# Antibody replacements against a Chitinophaga response regulator

Target, a Chitinophaga response regulator or one domain of it: MVKQIMIIDDDRDELEIFLEALEGVPAPYACTYAQSPEEAMIMLGDLQPDYIFIDFNMPRTNGLECLKAIKKLEQLRDTPLIIYSNSINDATRRDAYSAGAASCIVKPPTIEILTSMLKNILD

Starting antibody Fv: VH: EVQLVESGGGLVRPGRSLRLSCTVSGFDFSNKAMSWVRQAPGKGLEWISFIDNKAFGGTKEYAASVKGRFTISRDDSKNIAYLQMNSLKTEDTAVYYCTRTREYYSGYNSNYLLGVWGQGTTVTVSS VL: DIQMTQSPSSLSASVGDRVTITCRTSQDTYSNIAWYQQKPGKAPKLLIFDTRTLKTGVPSRFSGSGSGTVFTLTISSLQPEDFAAYYCQQSYGNPLTFGQGTRLEIK

The two are predicted to dock like this:
Amino acid sequence: MVKQIMIIDDDRDELEIFLEALEGVPAPYACTYAQSPEEAMIMLGDLQPDYIFIDFNMPRTNGLECLKAIKKLEQLRDTPLIIYSNSINDATRRDAYSAGAASCIVKPPTIEILTSMLKNILD
Amino acid sequence: EVQLVESGGGLVRPGRSLRLSCTVSGFDFSNKAMSWVRQAPGKGLEWISFIDNKAFGGTKEYAASVKGRFTISRDDSKNIAYLQMNSLKTEDTAVYYCTRTREYYSGYNSNYLLGVWGQGTTVTVSS
Amino acid sequence: DIQMTQSPSSLSASVGDRVTITCRTSQDTYSNIAWYQQKPGKAPKLLIFDTRTLKTGVPSRFSGSGSGTVFTLTISSLQPEDFAAYYCQQSYGNPLTFGQGTRLEIK
């Protein structure tokens, strides 16, 4: 069965890193990229991803606001929302979990580590 | 290490058949799409065939130049993709590359990228 | 089929030069354009996809731009290893199609 993954990140270089890491995961995935929270919300009217990765540091609408908006969508209430950021302090982590994040991960320094994280998260 | 190794090329007369193999290692082949691309001597690149992974129905596509003559297939248990080339013509003379095709969506648009390539195998069709 | 036309077909340049290669499409591809580099006797290598996104490991002197039906690959300061053939590819339509190639040679 193909698992649907959405990544919400305004940085296209992060898309390449994510796609490269995902190629190392031993399961079939369909990956959809949204370059902004606005684009993501439009697409989520038509898609029901199995996992949603949300970059925290985006201009205009940060990842926490995006996560809260997605949690209001009843059809996605059971969908794991993962905050995926270059850095996460304790306050941000608490806010994300309080808003309903399934996980908060710091973007790792290598693609190999990211692949390992994705294997664990997506299993 | 990710590796794609083509084999089965050679010299063949027009009208004959040849089967190319692409042996894959270093990744989970069963969940990846594969393509064949050829390059005639001194010419550019021509995509000729595609096969999706089983989870996407194993869908096959062909360029008009080879449709009806070539058949792409895969054996996931052996980590091999195949290109069966029937009714060969002199214009089929080329280096044949297998590639691992990356699939993803940007917005609503599907994307098919040729991210990993083998070294190629040469097919020469000559009288 | 979506036709892809590159210009120039060949180009001579010196190390340190700035080089631009143009790819024109016969119809809108919604910016689903990739660029490949091929050195003599080698397989092609993906450089750029989605018009401007660099593949992991590609030097930052490579950049892509464009919209609609016109797209460019730019090398900001040529290095000796950049002398190669370059191909654009559209990944929007079926079949996938490539430009005819641009050969970049040392002057």
């Amino acid at each position: 069965m193909v698992k649907q993954i959405m990544i919400i990140d305004d940085d296209r270089d992060e898309l390449e890193i994510f796609l490269e890491a995902l190629e190392g995961v031993p399961a079939p995935y369909a990956c959809t990229y949204a370059q902004s929270p606005e684009e993501a919300m439009i697409m989520l009217g038509d898609l029901q991803p199995d996992y949603i990765f949300i970059d925290f540091n985006m201009p205009r609408t940060n990842g926490l606001e995006c996560l809260k908006a997605i949690k209001k969508l009843e059809q996605l209430r059971d969908t794991p929302l993962i905050i995926y950021s270059n850095s996460i302090n304790d306050a941000t982590r608490r806010d994300a979990y309080s808003a309903g994040a399934a996980s908060c991960i710091v973007k790792p320094p290598t693609i190999e580590i990211l692949t390992s994280m994705l294997k664990n998260i997506l299993d | 290490e990710v590796q794609l190794v083509e084999s089965g090329g050679g010299l063949v007369r027009p009208g004959r058949s040849l089967r190319l193999s692409c042996t894959v290692s270093g990744f989970d082949f069963s969940n990846k799409a594969m393509s064949w691309v050829r390059q005639a001597p001194g010419k550019g690149l021509e995509w000729i065939s595609f096969i999706d992974n089983k989870a996407f129905g194993g869908t096959k596509e062909y360029a008009a130049s080879v449709k009806g003559r070539f058949t792409i297939s895969r054996d996931d248990s052996k980590n091999i993709a195949y290109l069966q080339m029937n009714s060969l013509k002199t214009e089929d003379t080329a280096v044949y590359y297998c590639t691992r095709t990356r699939e993803y969506y940007s917005g609503y648009n599907s994307n098919y990228l040729l991210g990993v390539w083998g070294q190629g195998t040469t097919v020469t069709v000559s009288s | 089929d979506i036709q892809m036309t590159q210009s120039p077909s060949s180009l001579s340049a010196s190390v340190g030069d700035r080089v631009t290669i143009t790819c024109r499409t016969s119809q809108d591809t919604y910016s689903n354009i990739a660029w490949y580099q091929q050195k003599p006797g080698k397989a092609p290598k993906l450089l750029i996809f989605d018009t401007r996104t660099l593949k992991t490991g590609v030097p930052s002197r490579f950049s892509g731009s464009g919209s609609g039906t016109v797209f460019t690959l730019t090398i900001s300061s040529l290095q000796p290893e950049d002398f190669a053939a370059y191909y654009c590819q559209q990944s929007y339509g079926n079949p996938l199609t490539f430009g005819q190639g641009t050969r970049l040679e040392i002057k």

The site spans a largely acidic helical stretch from Arg12 to Glu23, a loop around Pro26, a strand from Tyr29 to Tyr33, and a helix bearing Met43 and Asp46. Antibody residues are labelled VH or VL and numbered sequentially along each chain; unlabelled residues are the target's. All structures and binding effects here are computed, and none is measured. Each mutant is compared with the parent sequence, the best design so far.

## Mutant 1

Q: What does VL Thr53Ile do in CDR-L2?

A: The modelled interaction gets stronger. Threonine rests against Arg12 alone, while isoleucine also reaches Leu15 and Glu16. The larger nonpolar side chain probably covers this helix better. The replacement joins the parent sequence.

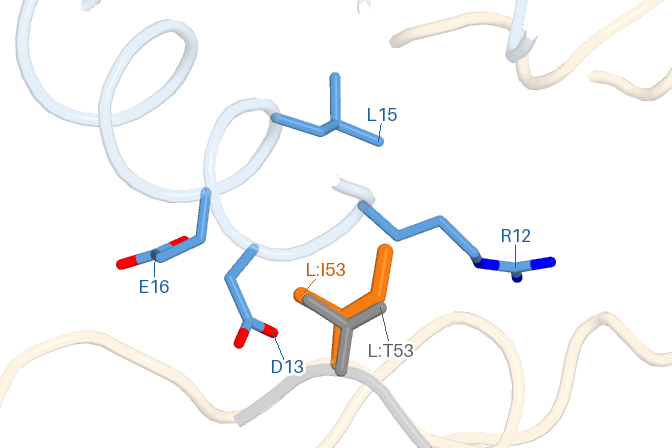
VL Thr53Ile near Arg12, Asp13, Leu15 and Glu16, with the old side chain gray, the new one orange and target residues blue. These views use one predicted model apiece and draw its polar contacts as dashes; some don't hold up in repeat predictions, and the text doesn't count them.

## Mutant 2

Q: What follows from VH Asp52Asn in CDR-H2?

A: Predicted binding is weaker. The replacement removes a negative charge, but neither residue touches the target consistently, so the contacts do not explain the result. The parent sequence stands.

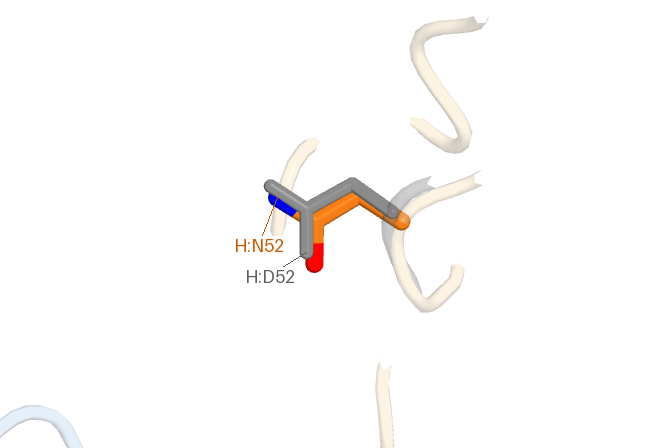
VH Asp52Asn, with no target residue close enough to draw.

## Mutant 3

Q: How does the CDR-H2 pair VH Asp52Asn/Phe56Tyr fare?

A: It is predicted to bind much worse and is dropped. VH Phe56 lies against Val2, Tyr29 and Ala30, whereas tyrosine keeps only Val2. VH position 52 still makes no stable contact. The lost packing is a plausible cause, though this pair does not isolate it.

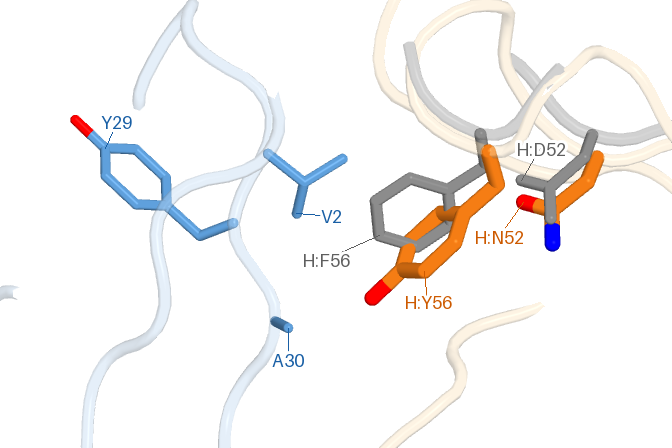
VH Asp52Asn/Phe56Tyr with Val2, Tyr29 and Ala30.

## Mutant 4

Q: What happens with VH Phe56Tyr/Tyr108Asp, in CDR-H2 and CDR-H3?

A: The modelled interaction gets much weaker. VH Tyr56 again loses Tyr29 and Ala30. VH Asp108 gives up the original tyrosine's packing on Met43 and hydrogen bond to Asp46, and the neighbouring VH Gly107 loses its backbone bond to Tyr33. Either replacement could contribute, and neither is kept.

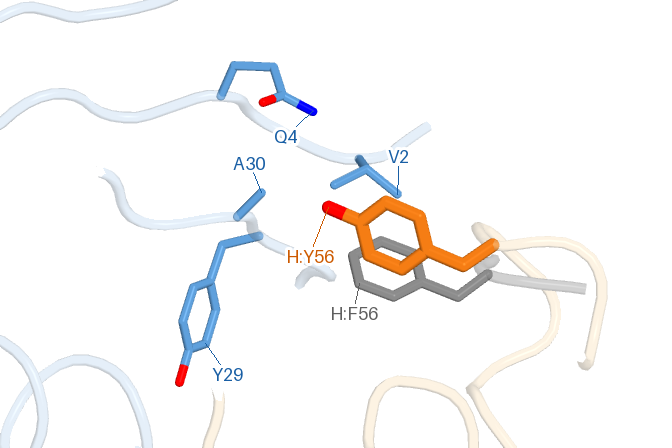
VH Phe56Tyr with Val2, Gln4, Tyr29 and Ala30.

## Mutant 5

Q: What comes of VH Asp28Glu/Ser106Gly, in CDR-H1 and CDR-H3?

A: Predicted binding is far weaker, and the pair is discarded. In the parent sequence, VH Asp28 sits against Pro26 and VH Ser106 only grazes Tyr33. The mutant has no reliable modelled placement, so its contacts cannot be read. Glycine might loosen the loop, but the two effects cannot be separated.

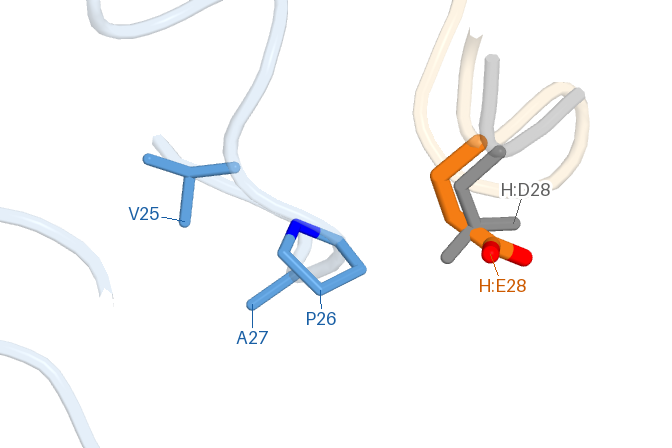
VH Asp28Glu, overlaid on the earlier design's pose, with Val25, Pro26 and Ala27.

## Mutant 6

Q: What does VH Phe56Tyr do alone?

A: This mutant is predicted to bind much worse. Val2 stays in contact while Tyr29 and Ala30 are lost, and this time an added hydroxyl is the only change. The largely nonpolar patch probably has no comfortable place for that polar group. Phenylalanine stays.

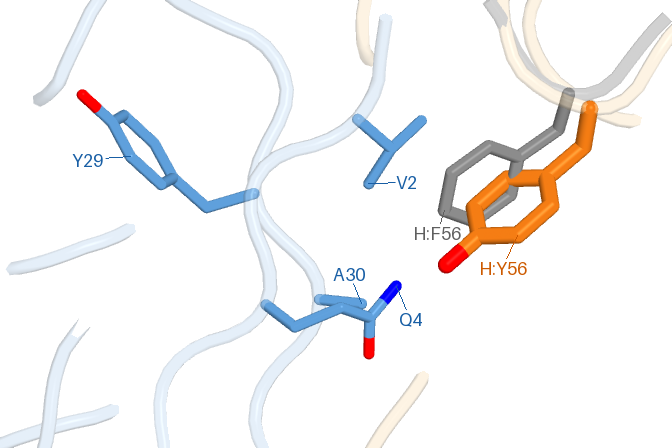
VH Phe56Tyr beside Val2, Gln4, Tyr29 and Ala30.

## Mutant 7

Q: How does VL Asp50Trp in CDR-L2 affect the complex?

A: The modelled interaction becomes far weaker. Aspartate forms a salt bridge with Arg12, and with tryptophan the antibody cannot be placed confidently. The missing charge, the added bulk or both may be responsible. Aspartate is retained.

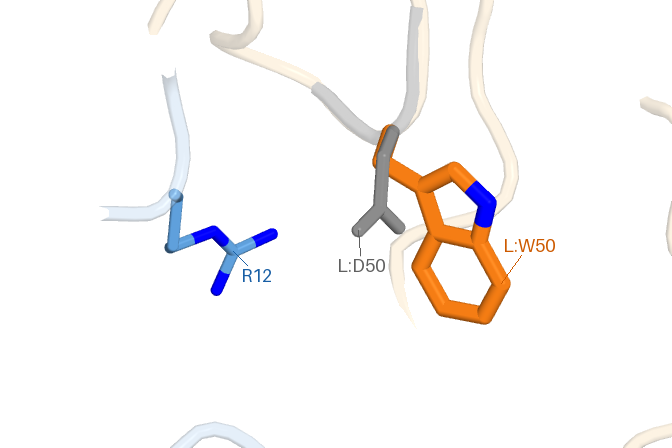
VL Asp50Trp, overlaid on the earlier design's pose, with Arg12.

## Mutant 8

Q: What is the effect of VH Asn31Asp in CDR-H1?

A: Predicted binding is weaker, so asparagine remains. Both residues hydrogen-bond to the Ala27 backbone and lie against Ala27 and Pro28. These unchanged contacts offer no explanation, although a new negative charge may be unwelcome near an acidic target surface.

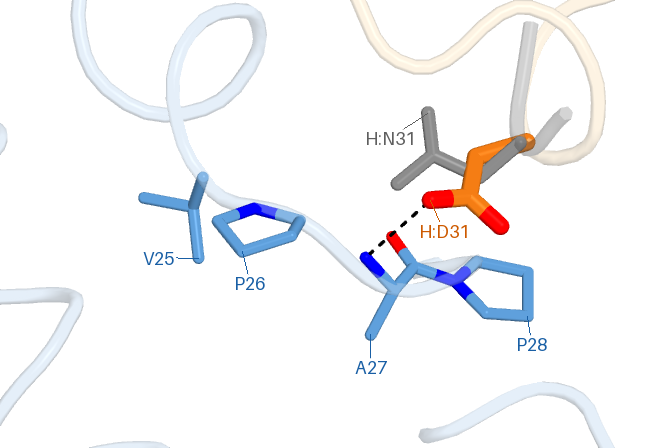
VH Asn31Asp with Val25, Pro26, Ala27 and Pro28.

## Mutant 9

Q: What follows from VH Tyr112Arg in CDR-H3?

A: The mutant is predicted to bind better and becomes the parent sequence. Neither side chain has a lasting target contact. Longer-range attraction to the acidic surface or an effect on loop shape is possible, but the contacts establish neither.

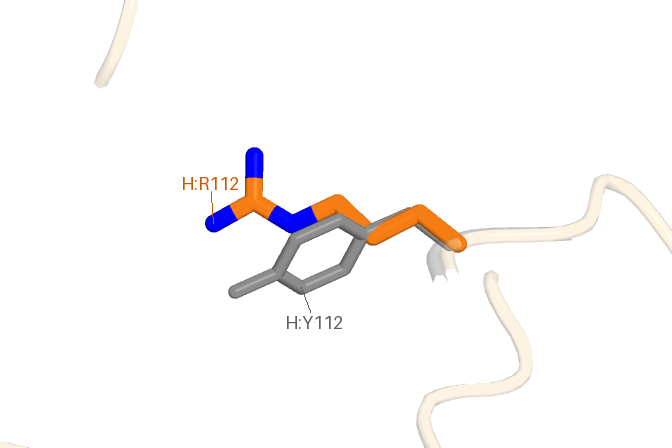
VH Tyr112Arg, with no target residue near enough to show.

## Mutant 10

Q: How does VH Phe56Tyr/Tyr108Phe fare?

A: The modelled interaction gets weaker, and the pair is set aside. VH Tyr56 once more touches only Val2. VH Phe108 preserves the Met43 packing but lacks the hydroxyl that bonds to Asp46. Because VH Phe56Tyr is unfavorable by itself, the effect of VH Tyr108Phe remains uncertain.

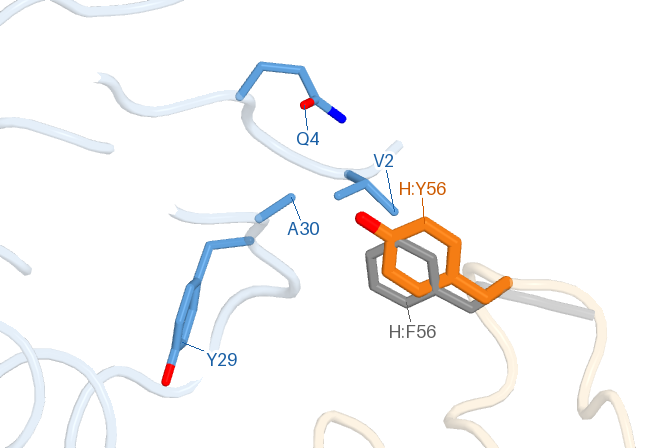
VH Phe56Tyr near Val2, Gln4, Tyr29 and Ala30.

## Mutant 11

Q: What does VH Tyr108Asp do alone?

A: It is predicted to bind worse. The contacts with Met43 and Asp46 disappear, as does the backbone bond from VH Gly107 to Tyr33. Aspartate is probably too short to cover the methionine, and its charge may repel Asp46. Tyrosine stays.

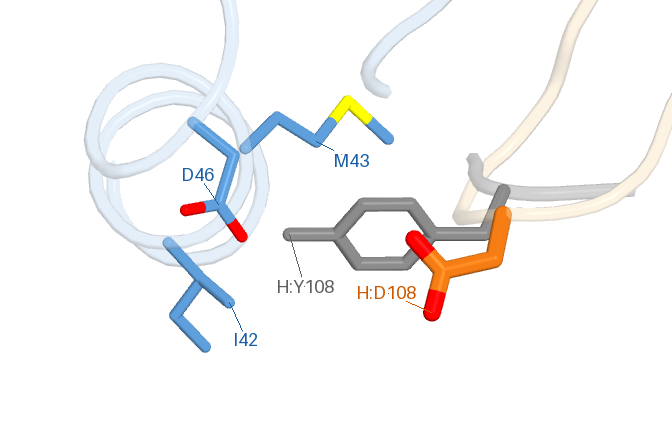
VH Tyr108Asp with Ile42, Met43 and Asp46.

## Mutant 12

Q: What happens with VH Asp52Asn/Leu113Val, in CDR-H2 and CDR-H3?

A: Predicted binding is stronger, and both replacements enter the parent sequence. Neither position holds a steady target contact before or after, which leaves the gain unexplained. VH Asp52Asn alone was unfavorable in an earlier parent, but VH Leu113Val is never tested alone, so the credit belongs to the pair.

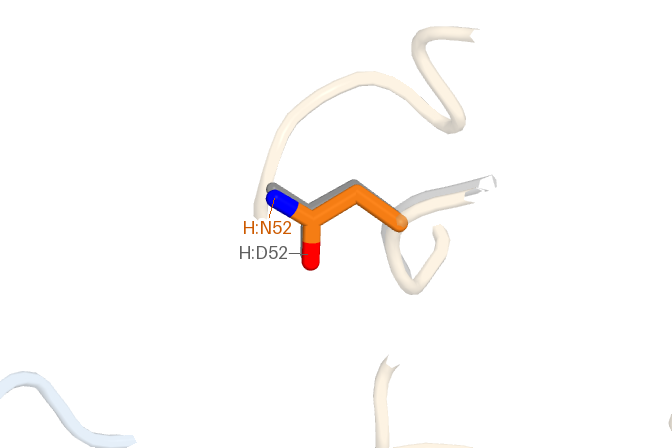
VH Asp52Asn, with no target residue within drawing range.

## Mutant 13

Q: What comes of VH Asp28Tyr in CDR-H1?

A: Predicted binding is about the same. Tyrosine extends the contact from Pro26 to Gly24 and Val25, and VH Asn31 gains a hydrogen bond to the Pro26 backbone. More contact brings no clear benefit here, and the replacement is not adopted.

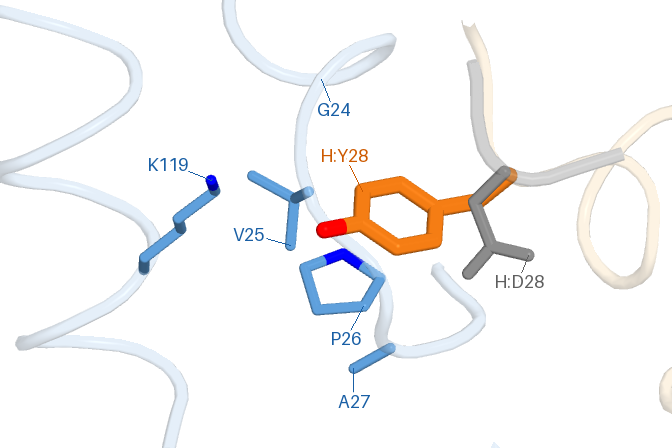
VH Asp28Tyr with Gly24, Val25, Pro26, Ala27 and Lys119.

## Mutant 14

Q: How does VH Asn31Arg/Asn52Arg, in CDR-H1 and CDR-H2, fare?

A: The mutant is predicted to bind far worse and is dropped. VH Arg31 keeps Pro28 but trades Ala27 for packing and a backbone hydrogen bond at Pro26, which VH Asp28 no longer touches. VH Arg52 finds no steady partner. The long side chains may crowd these loops, though neither can be singled out.

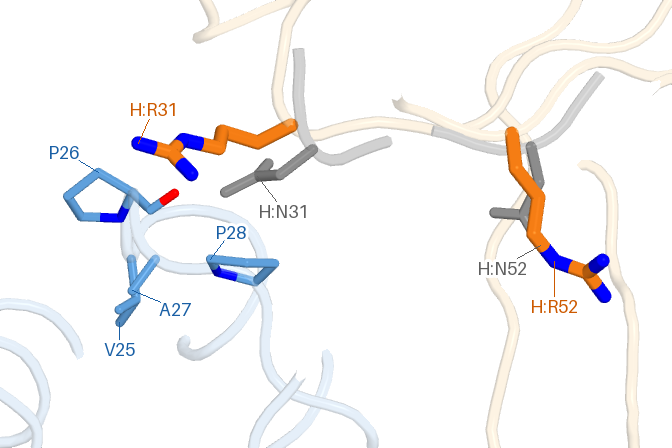
VH Asn31Arg/Asn52Arg with Val25, Pro26, Ala27 and Pro28.

## Mutant 15

Q: What does VH Tyr105Arg do in CDR-H3?

A: The modelled interaction is essentially unchanged. Arginine preserves the backbone hydrogen bonds with Cys31 and Tyr33 and the packing on Thr32, and it adds Leu47. This position probably tolerates the change because it holds the strand mainly through its backbone. The parent sequence keeps tyrosine.

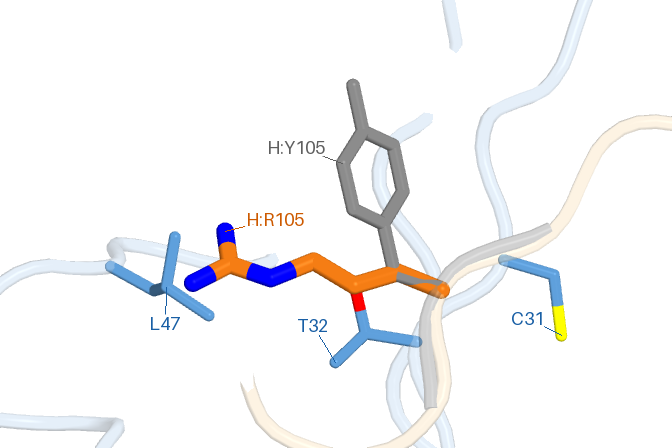
VH Tyr105Arg with Cys31, Thr32 and Leu47.

## Mutant 16

Q: What is the effect of VL Thr56Ile in CDR-L2?

A: It is predicted to bind about as well as the parent sequence. Isoleucine keeps the backbone hydrogen bond to Glu16 and loses the side-chain one, while settling against Glu16, Ile17, Glu20 and Ile111. The new packing may offset the lost bond. Threonine is kept.

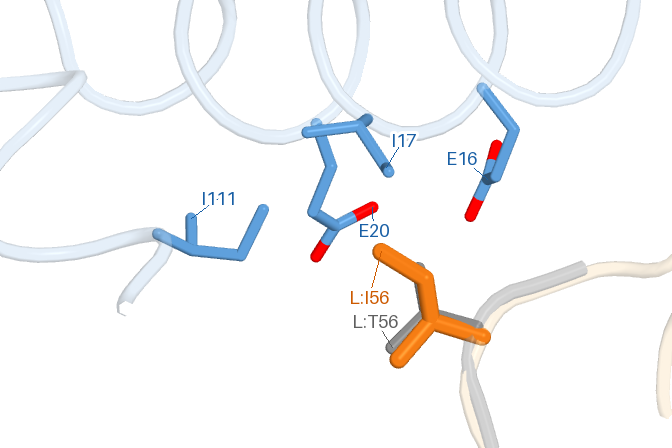
VL Thr56Ile with Glu16, Ile17, Glu20 and Ile111.

## What the target wants

The best design carries VH Asp52Asn/Tyr112Arg/Leu113Val and VL Thr53Ile. Its interface is confidently modelled, and its predicted binding is far stronger than the starting antibody's.

Final sequence: VH: EVQLVESGGGLVRPGRSLRLSCTVSGFDFSNKAMSWVRQAPGKGLEWISFINNKAFGGTKEYAASVKGRFTISRDDSKNIAYLQMNSLKTEDTAVYYCTRTREYYSGYNSNRVLGVWGQGTTVTVSS VL: DIQMTQSPSSLSASVGDRVTITCRTSQDTYSNIAWYQQKPGKAPKLLIFDTRILKTGVPSRFSGSGSGTVFTLTISSLQPEDFAAYYCQQSYGNPLTFGQGTRLEIK

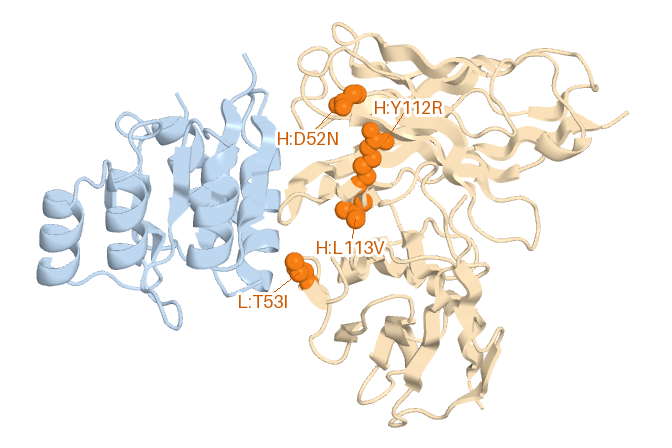
The final complex, with the target pale blue, the antibody pale orange and side chains that differ from the start as orange spheres.

The predictions favor phenylalanine at VH 56 against Val2, Tyr29 and Ala30, and isoleucine at VL 53 against Arg12 and Leu15. They also favor VL Asp50 opposite Arg12, neutral asparagine at VH 31, and tyrosine at VH 108 to reach both Met43 and Asp46. VH Arg112 and the VH Asn52/Val113 pair improve predicted binding without steady target contacts.

The modelled interface also rests on backbone bonds from VH Tyr105 and Gly107 to the target strand. Positively charged VH Arg100, VH Arg102 and VL Lys55 meet the acidic patch of Glu16, Glu20 and Glu23, although no mutant tests them.

The predictions argue against tyrosine at VH 56, tryptophan at VL 50, aspartate at VH 31 or 108, and the pairs VH Asn31Arg/Asn52Arg and VH Asp28Glu/Ser106Gly. Extra contacts at VH 28, VH 105 and VL 56 leave predicted binding about the same, so touching more of this target is not enough by itself.